# Designing an antibody Fv against Pcc1

The target is transcription factor Pcc1 from Ascoidea rubescens DSM 1968.

Target sequence: MSFTSSLTLNIPFQLQNQASIALKTLSVDPILRPDDAKVSYLISYISNCHYLHIDLYAISDRVLRVLANNIIASLKTIVECFDEF

Starting heavy (HC) and light (LC) chains, each numbered sequentially: VH: DVQLQESGPSLVKPSQTLSLTCSVTGDSIEHGHWSWIRKFPGNRLEYMGYVNSNGGTLYNPSLKSRISITRDTSKNQYYLDLNSVTTEDTATYYCANFNLDYWGQGTLVTVSA VL: DIVLTQSPATLSVTPGNSVSLSCRASQSVDVLLHWYQQKSHESPRLLIKYADVRMSGIPSRFSGSGSGTDFTLSINSVETEDFGMYFCQQGSTDIFTFGGGTKLEIK

This is the structural model for those sequences.
Amino acid sequence: MSFTSSLTLNIPFQLQNQASIALKTLSVDPILRPDDAKVSYLISYISNCHYLHIDLYAISDRVLRVLANNIIASLKTIVECFDEF
Amino acid sequence: DVQLQESGPSLVKPSQTLSLTCSVTGDSIEHGHWSWIRKFPGNRLEYMGYVNSNGGTLYNPSLKSRISITRDTSKNQYYLDLNSVTTEDTATYYCANFNLDYWGQGTLVTVSA
Amino acid sequence: DIVLTQSPATLSVTPGNSVSLSCRASQSVDVLLHWYQQKSHESPRLLIKYADVRMSGIPSRFSGSGSGTDFTLSINSVETEDFGMYFCQQGSTDIFTFGGGTKLEIK
């Protein structure tokens, strides 16, 4: 299968555990239609900042946009939890 | 549904270059990160590095400039070259996807005069 | 580099009994600790991701726990198919590292 649309999100976090928890939280949900999209996650430490890198691949720009919006919505929820604690 | 298979010589002489091919089916190597791992006698595993969707690479510093990981997207294959090998490079070599949930069968490479 | 120390090196168990395998990291890997099984003449099989998430198809007798530096893989009621090597792996740094392994063998 060939994914013709792609996007990378680079999300900065102050603390390593914030990036790790975000990664785990996003990763435990299975891709609903794996023939249509693929997601991969990577953590790095660059210039005193912890990044969560999210690579998105999809069969179309429309599928990519839906996937990206879902991930961003989940990230907003996760980040709100960090502010509460 | 993703399958990986290593191929290449099983015997390499010291100072030569160890060259292996990973053939991938069920997924495109144009997407994501694609890894090489080796297992030494005595069950020690070492992550060697990866090649990513842009052809970029990340290598284990323990291998310094001896390692090269390349790809050919038209064949859906990626490659390991390890230069200037010694007997300490004798190991079973695996290719795997980045999440390490799909592994090849492994190929034993012996470095011996 | 993050060193993962697995203990014990060898664990002998009678089938039906329960066991725990330990993995200790030299510095925090938070929840980015994964467990693999490798049987003779096979490739590693991913059992547990992110310390405690069991992969699809892995029997419920396998479970993982821990965070930070101390991690445990538990196998309740070991079956004969479970004997082999078990490795932990950390994913918190650019270059992954593996533990030295625990051999699970029949007593």

All structures and outcomes here are inferred from computer predictions, and none is measured.

## Step 1

Q: The starting design is the first incumbent, the one to beat. What does HC Y50F, in CDR-H2, do to it?

A: The change is predicted to diminish binding and is dropped. The tyrosine only grazes target L42, yet without its hydroxyl the Fv cannot be placed reliably on the target. So faint a contact does not explain the loss.

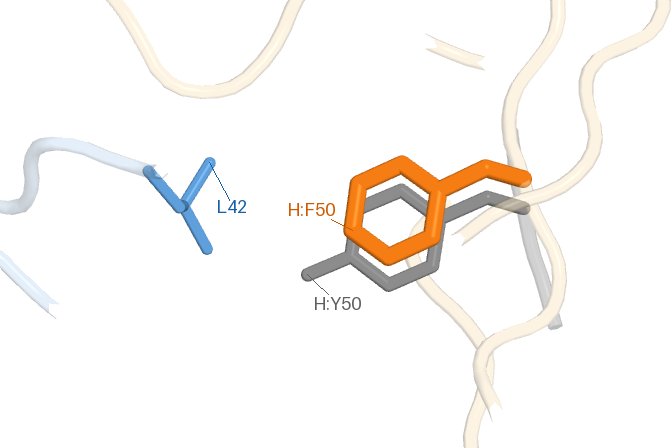
HC Y50F beside target L42, with the old side chain gray, the new one orange and target residues blue. Throughout, dashed lines are the polar contacts of just the one model drawn; some don't hold up in repeat predictions, and the text doesn't count them.

## Step 2

Q: How does LC L32G, in CDR-L1, fare?

A: Computed binding goes down sharply, so leucine stays. It rests against S20 and L23 on a target helix, whereas the glycine variant has no dependable binding mode. Removing the side chain probably leaves a gap in that packing and may loosen the loop.

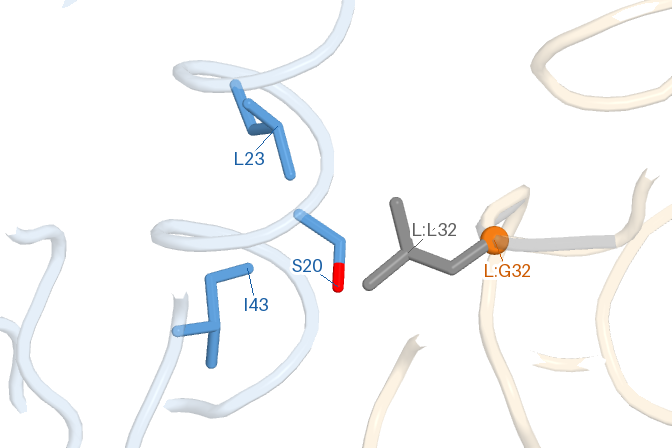
LC L32G overlaid on the incumbent's pose, with target S20, L23 and I43.

## Step 3

Q: What happens when HC H31W, in CDR-H1, is paired with HC Y50V?

A: The pair badly underperforms in silico and is discarded. HC H31 lies against target F3, K38 and Y57 and makes a backbone hydrogen bond to K38. Tryptophan may be too bulky there, or valine may be a poor substitute for the HC Y50 ring. The variant's placement is uncertain, and the two effects cannot be separated.

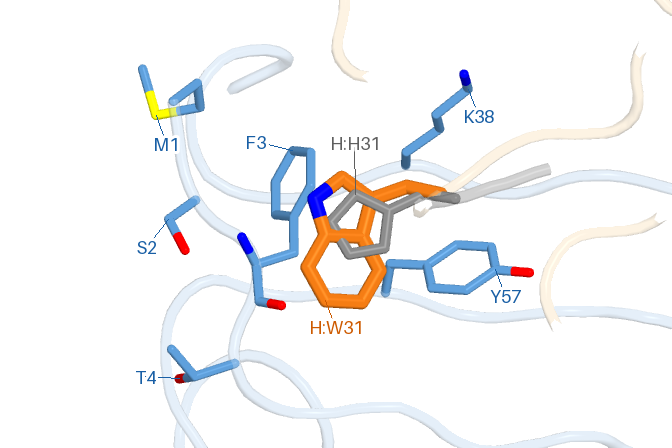
HC H31W among target F3, K38, Y57 and their neighbours.

## Step 4

Q: What is the effect of HC G32E, in CDR-H1?

A: The modelled interface deteriorates severely, and the incumbent stands. The glycine backbone hydrogen-bonds to target Y57, while glutamate yields no trustworthy complex. A loop that approaches the target strand this closely plausibly has little room for a side chain.

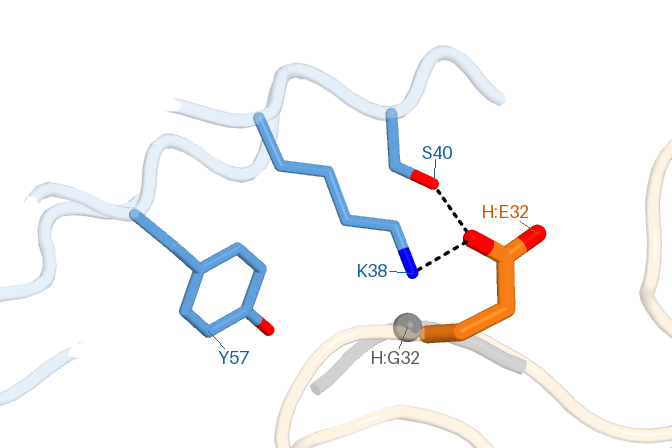
HC G32E near target K38, S40 and Y57.

## Step 5

Q: How do HC H31Y and the CDR-L3 change LC D94E perform together?

A: They are predicted to boost binding, and both enter the incumbent. Tyrosine retains histidine's packing with target F3 and Y57 and its backbone hydrogen bond to K38. It gives up packing against K38 but adds a hydrogen bond to the F3 backbone. LC D94 only skims target I43 and S44, whereas the longer glutamate settles against S44.

Elsewhere, LC S28 gains a backbone hydrogen bond to target Q16, and LC Y50 trades contact with target L23 for V28. Extra reach may help at both changed positions, but neither can be credited alone.

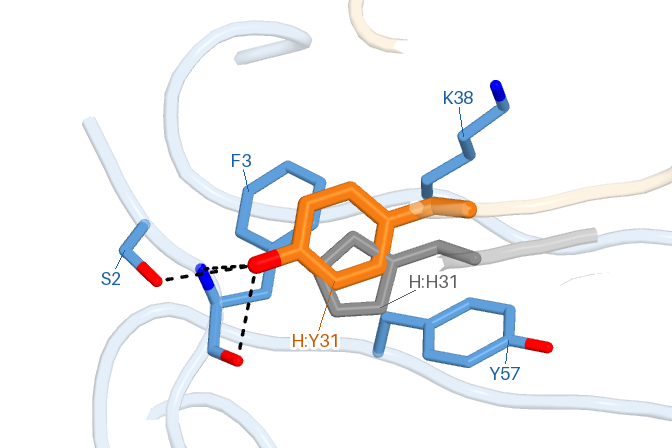
HC H31Y with target S2, F3, K38 and Y57.

## Step 6

Q: What follows from HC Y31E?

A: The variant is a far poorer predicted binder, so tyrosine remains. No convincing arrangement replaces the one in which its ring meets target F3 and Y57. Glutamate can accept hydrogen bonds, but its charged tip is probably a bad match for two aromatic neighbours.

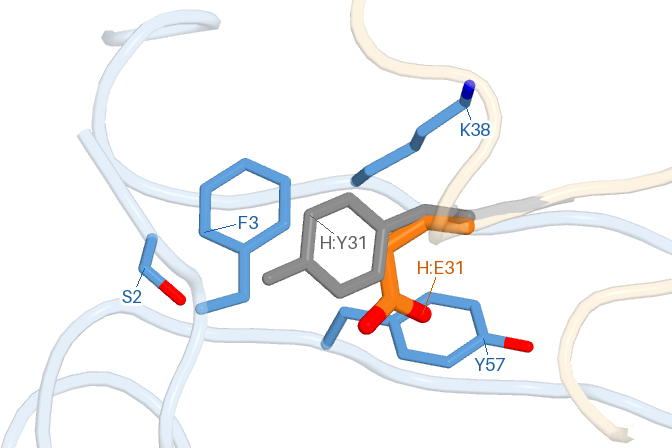
HC Y31E superimposed on the incumbent's pose, near target F3, K38 and Y57.

## Step 7

Q: How does the combination of HC G32A, LC L32Y and LC E94D compare with the incumbent?

A: Computed binding falls steeply, and none of the three is kept. Alanine adds a methyl close to target K38 and Y57, tyrosine puts a large ring where leucine meets target S20 and L23, and aspartate shortens the side chain that reaches target S44. Crowding is plausible, but the docking is too uncertain to identify a cause.

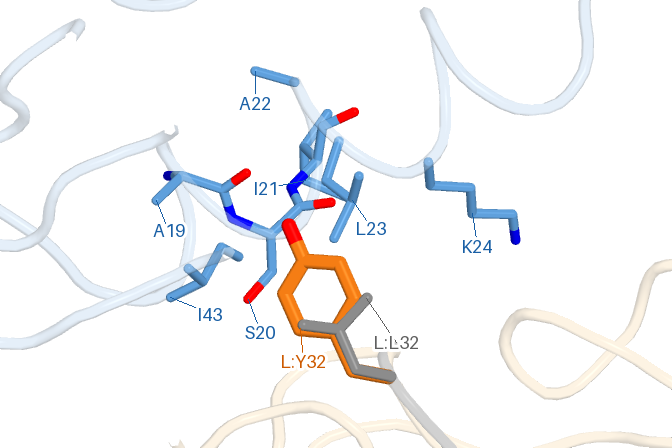
LC L32Y laid onto the incumbent's pose, with target S20, L23, K24 and I43.

## Step 8

Q: What does LC Y50L do in CDR-L2?

A: It underperforms in silico and is set aside. Tyrosine spans target K24, S27 and V28 and hydrogen-bonds to S27. Leucine keeps the backbone hydrogen bond to K24 and lies against L23 and K24, but misses S27 and V28.

Although LC L32 gains contact with target I43, LC V31 loses its packing with target S20 and I21, as does LC V53 with V28. The tyrosine's length and hydroxyl seem to help seat the light chain along the helix.

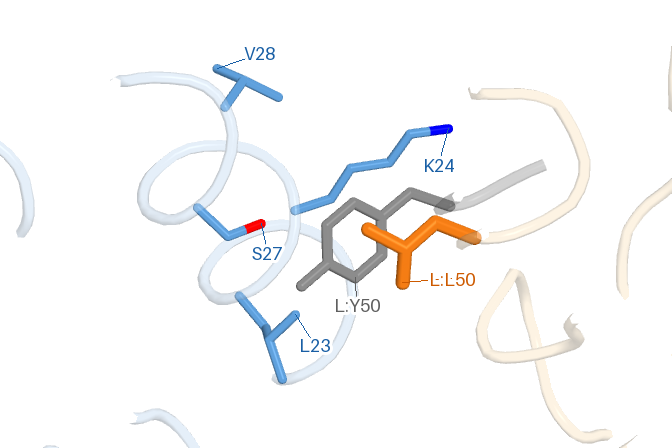
LC Y50L against target L23, K24, S27 and V28.

## Step 9

Q: What comes of two CDR-H1 changes, HC S28M and HC Y31L?

A: They are predicted to diminish binding greatly, and the incumbent is unchanged. HC S28 hardly reaches target K38, while HC Y31 supplies ring packing and a hydrogen bond to the target F3 backbone. Leucine has neither ring nor hydroxyl, making it the likelier cause, though with no reliable structure methionine cannot be cleared.

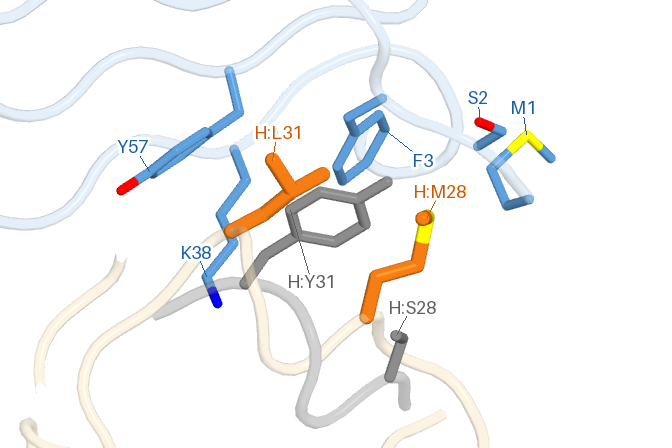
HC Y31L and HC S28M near target F3, K38 and Y57.

## Step 10

Q: How does the design respond to HC H33R, in CDR-H1?

A: The modelled interface improves, and arginine is carried forward. Histidine only brushes target S40 and D55. Arginine hydrogen-bonds to S40, lies against L42 and forms a salt bridge with D55.

As the only change, it earns the credit. Its long aliphatic stem and positive tip appear to suit a strand surface where a hydrophobic residue sits near an acid.

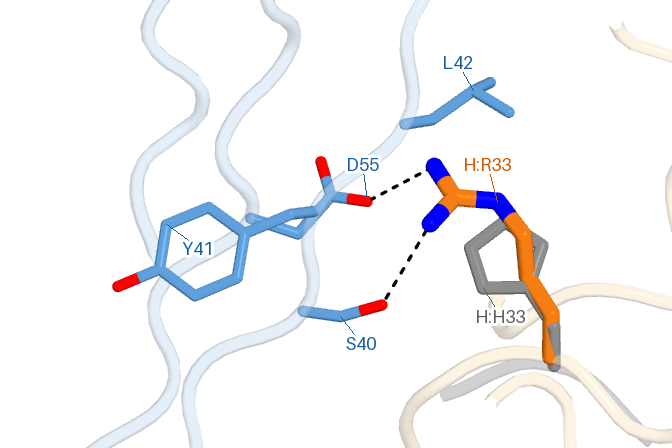
HC H33R with target S40, Y41, L42 and D55.

## Step 11

Q: What is the result of HC D27Q, in CDR-H1, with LC V53E, in CDR-L2?

A: This is a much poorer predicted binder, and both changes are dropped. Neutral glutamine cannot preserve the salt bridge from HC D27 to target K38. Glutamate adds charge where LC V53 lightly touches target K24 and V28. Either could account for the poorly defined complex.

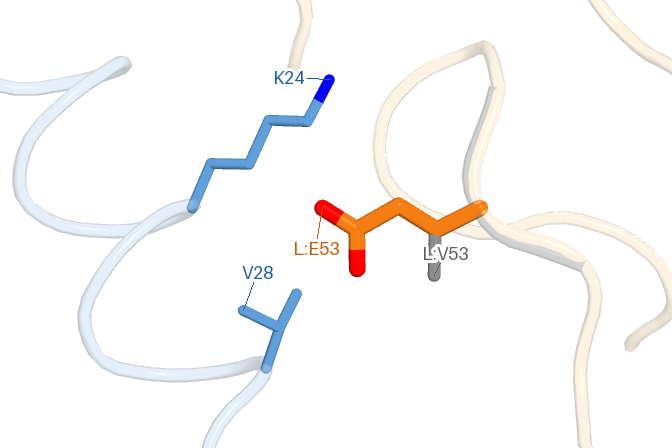
LC V53E overlaid on the incumbent's pose, beside target K24 and V28.

## Step 12

Q: How does HC R33I fare alongside LC V31I and LC L32F?

A: The trio underperforms heavily in silico and is not adopted. Isoleucine cannot reproduce arginine's polar bonds to target S40 and D55. Both LC changes add bulk against the target helix, where valine meets S20, I21 and K24 and leucine meets S20 and L23. No credible placement emerges, and lost bonds and crowding may both contribute.

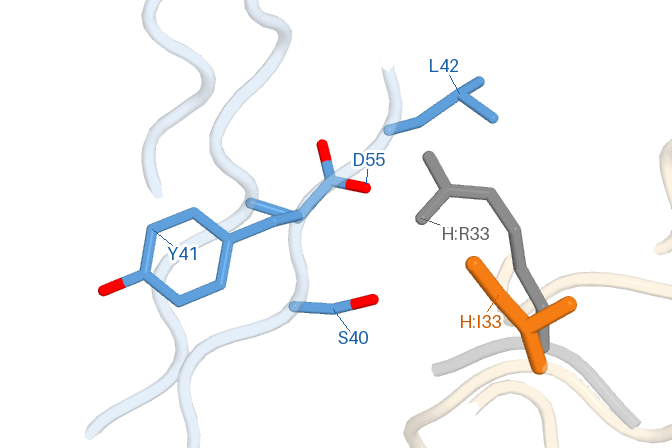
HC R33I set onto the incumbent's pose, with target S40, L42 and D55.

## Step 13

Q: What do HC Y31F, HC G32R and HC Y50Q do in combination?

A: Computed binding drops a long way, leaving the incumbent in place. Phenylalanine lacks the hydroxyl that presumably bonds to the target F3 backbone, arginine fills a glycine site close to target K38, S40 and Y57, and glutamine removes a ring near target L42. The complex is unresolved, so the blame cannot be divided.

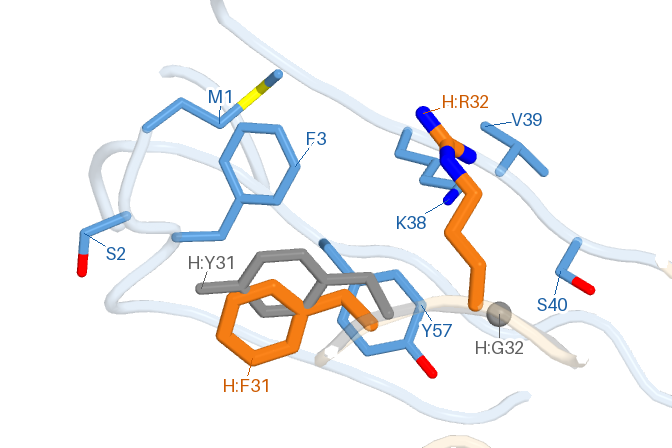
HC Y31F and HC G32R superimposed on the incumbent's pose, near target F3, K38, S40 and Y57.

## Step 14

Q: What happens with HC R33A and the CDR-H3 change HC F98P?

A: The modelled interface deteriorates markedly, and the pair is rejected. Both outgoing residues press against target L42, and arginine also bonds to S40 and D55. Neither replacement holds a consistent contact with the target, probably because both are too short to reach the strands.

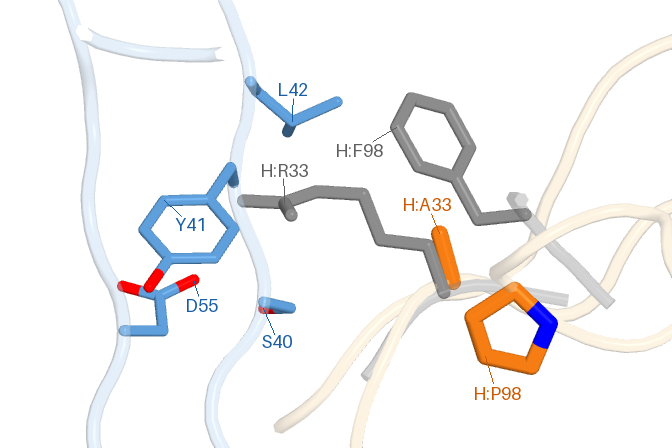
HC R33A and HC F98P facing target S40, L42 and D55.

## Step 15

Q: How do HC G32N and LC L32M affect the design?

A: Together they are predicted to diminish binding substantially, so neither stays. Asparagine meets target S40 and makes a backbone hydrogen bond to Y57, both of which the incumbent's glycine only skims. Methionine keeps leucine's contacts with target S20 and L23 and adds I43.

However, HC Y31 loses its packing and backbone hydrogen bond with target K38. The local gains may come at the price of a displaced CDR-H1, though the contacts do not fully explain so large a loss.

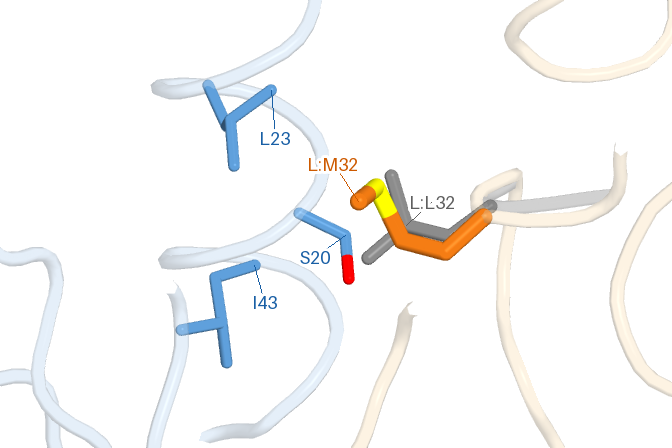
LC L32M with target S20, L23 and I43.

## Step 16

Q: What is the outcome of HC T57A in CDR-H2, LC V31E in CDR-L1 and LC S92I in CDR-L3?

A: Computed binding goes up, and all three join the incumbent. LC V31 lies against target S20, I21 and K24, whereas glutamate concentrates on K24 and adds a salt bridge. Isoleucine rests against target Q16, which serine scarcely reaches. Nearby, LC D30 gains hydrogen bonds to target Q16 and S20, while LC S28 loses one to Q16.

HC position 57 has no persistent target contact before or after. Charge pairing and fuller packing by the light chain are therefore the likelier reasons, but no change is tested alone.

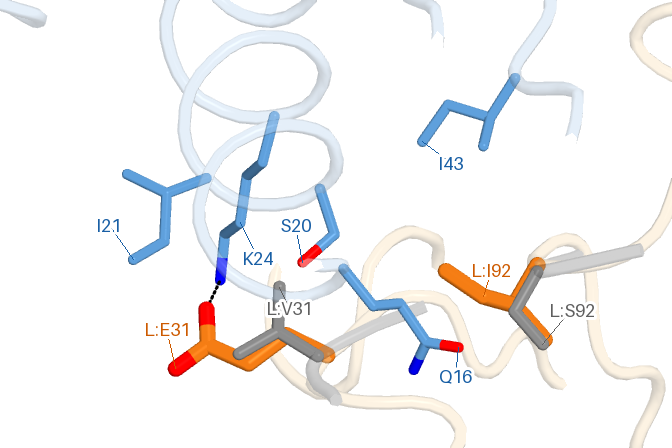
LC V31E and LC S92I near target Q16, S20, I21, K24 and I43.

## Step 17

Q: How does HC S53W, in CDR-H2, perform?

A: It makes a poorer predicted binder, and serine is retained. Serine hydrogen-bonds to target Y57, while tryptophan makes only glancing contact with target T8, D55 and Y57. The large ring apparently sacrifices a specific bond without finding a surface to pack against.

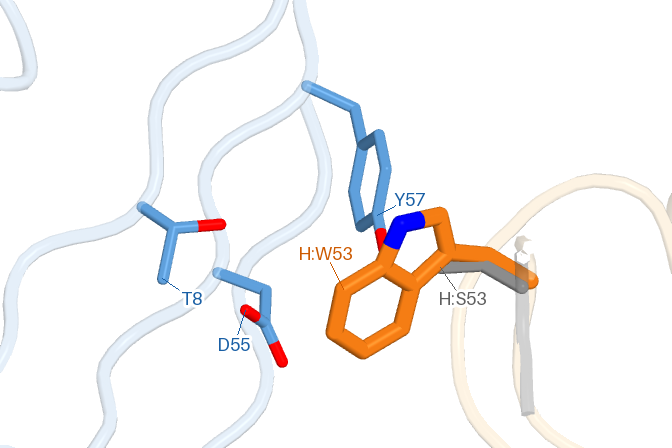
HC S53W beside target T8, D55 and Y57.

## Step 18

Q: What do HC R33S, HC Y50F and LC D30P yield?

A: The variant underperforms by a wide margin in silico, and the incumbent holds. Serine cannot form arginine's salt bridge with target D55, and HC Y50F is already unfavorable alone in step 1. Proline lacks the carboxylate of LC D30, which hydrogen-bonds to target Q16 and S20, and may distort CDR-L1. With the binding mode in doubt, all three remain suspects.

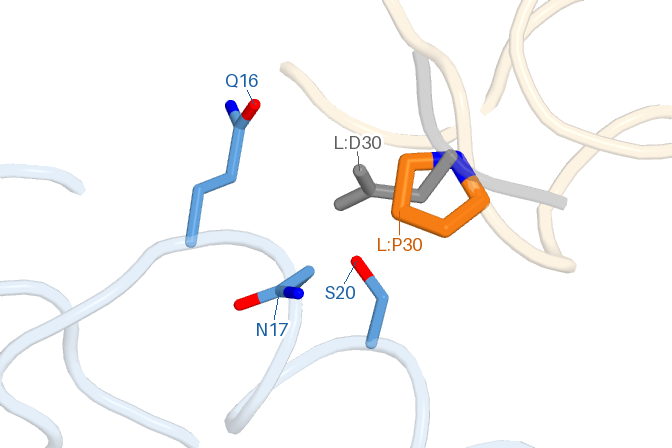
LC D30P with target Q16, N17 and S20.

## The resulting design

The best design is the incumbent from step 16, a far better predicted binder than the start, with a confidently modelled interface. It carries HC H31Y, HC H33R, HC T57A, LC V31E, LC S92I and LC D94E.

Final sequence: VH: DVQLQESGPSLVKPSQTLSLTCSVTGDSIEYGRWSWIRKFPGNRLEYMGYVNSNGGALYNPSLKSRISITRDTSKNQYYLDLNSVTTEDTATYYCANFNLDYWGQGTLVTVSA VL: DIVLTQSPATLSVTPGNSVSLSCRASQSVDELLHWYQQKSHESPRLLIKYADVRMSGIPSRFSGSGSGTDFTLSINSVETEDFGMYFCQQGITEIFTFGGGTKLEIK

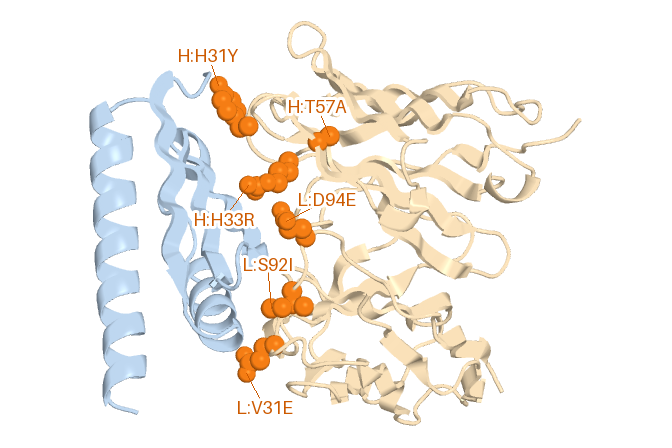
The whole final complex, with the target pale blue, the binder pale orange and side chains that differ from the start as orange spheres.

## What Pcc1 wants from a binder

On the target's strands and N-terminal loop, the predictions favor side chains that combine packing with polar bonds. HC Y31 offers a ring and hydroxyl to the site formed by target F3 and Y57. HC R33, the only gain isolated as a single change, reaches target S40 and D55 and shares L42 with the aromatic HC F98. An acid at HC 27 pairs with target K38, and a small hydroxyl side chain at HC 53 bonds to Y57.

Along the helix, they favor acids at LC 31 and LC 52 for target K24, and aspartate at LC 30 for Q16 and S20. Packing comes from LC L32 on target S20 and L23, LC I92 on Q16, and LC Y50, which also hydrogen-bonds to S27. LC E94 extends to target L42 and S44 on the adjoining strand.

The predictions argue against replacing HC Y31, HC R33 or the tyrosine at position 50 of either chain, and against bulk at HC 53. Every variant that alters HC G32 or LC L32 is also a far poorer predicted binder, although most carry other changes. Even a lightly touching residue can matter, and new contacts are best weighed against those that neighbouring residues lose.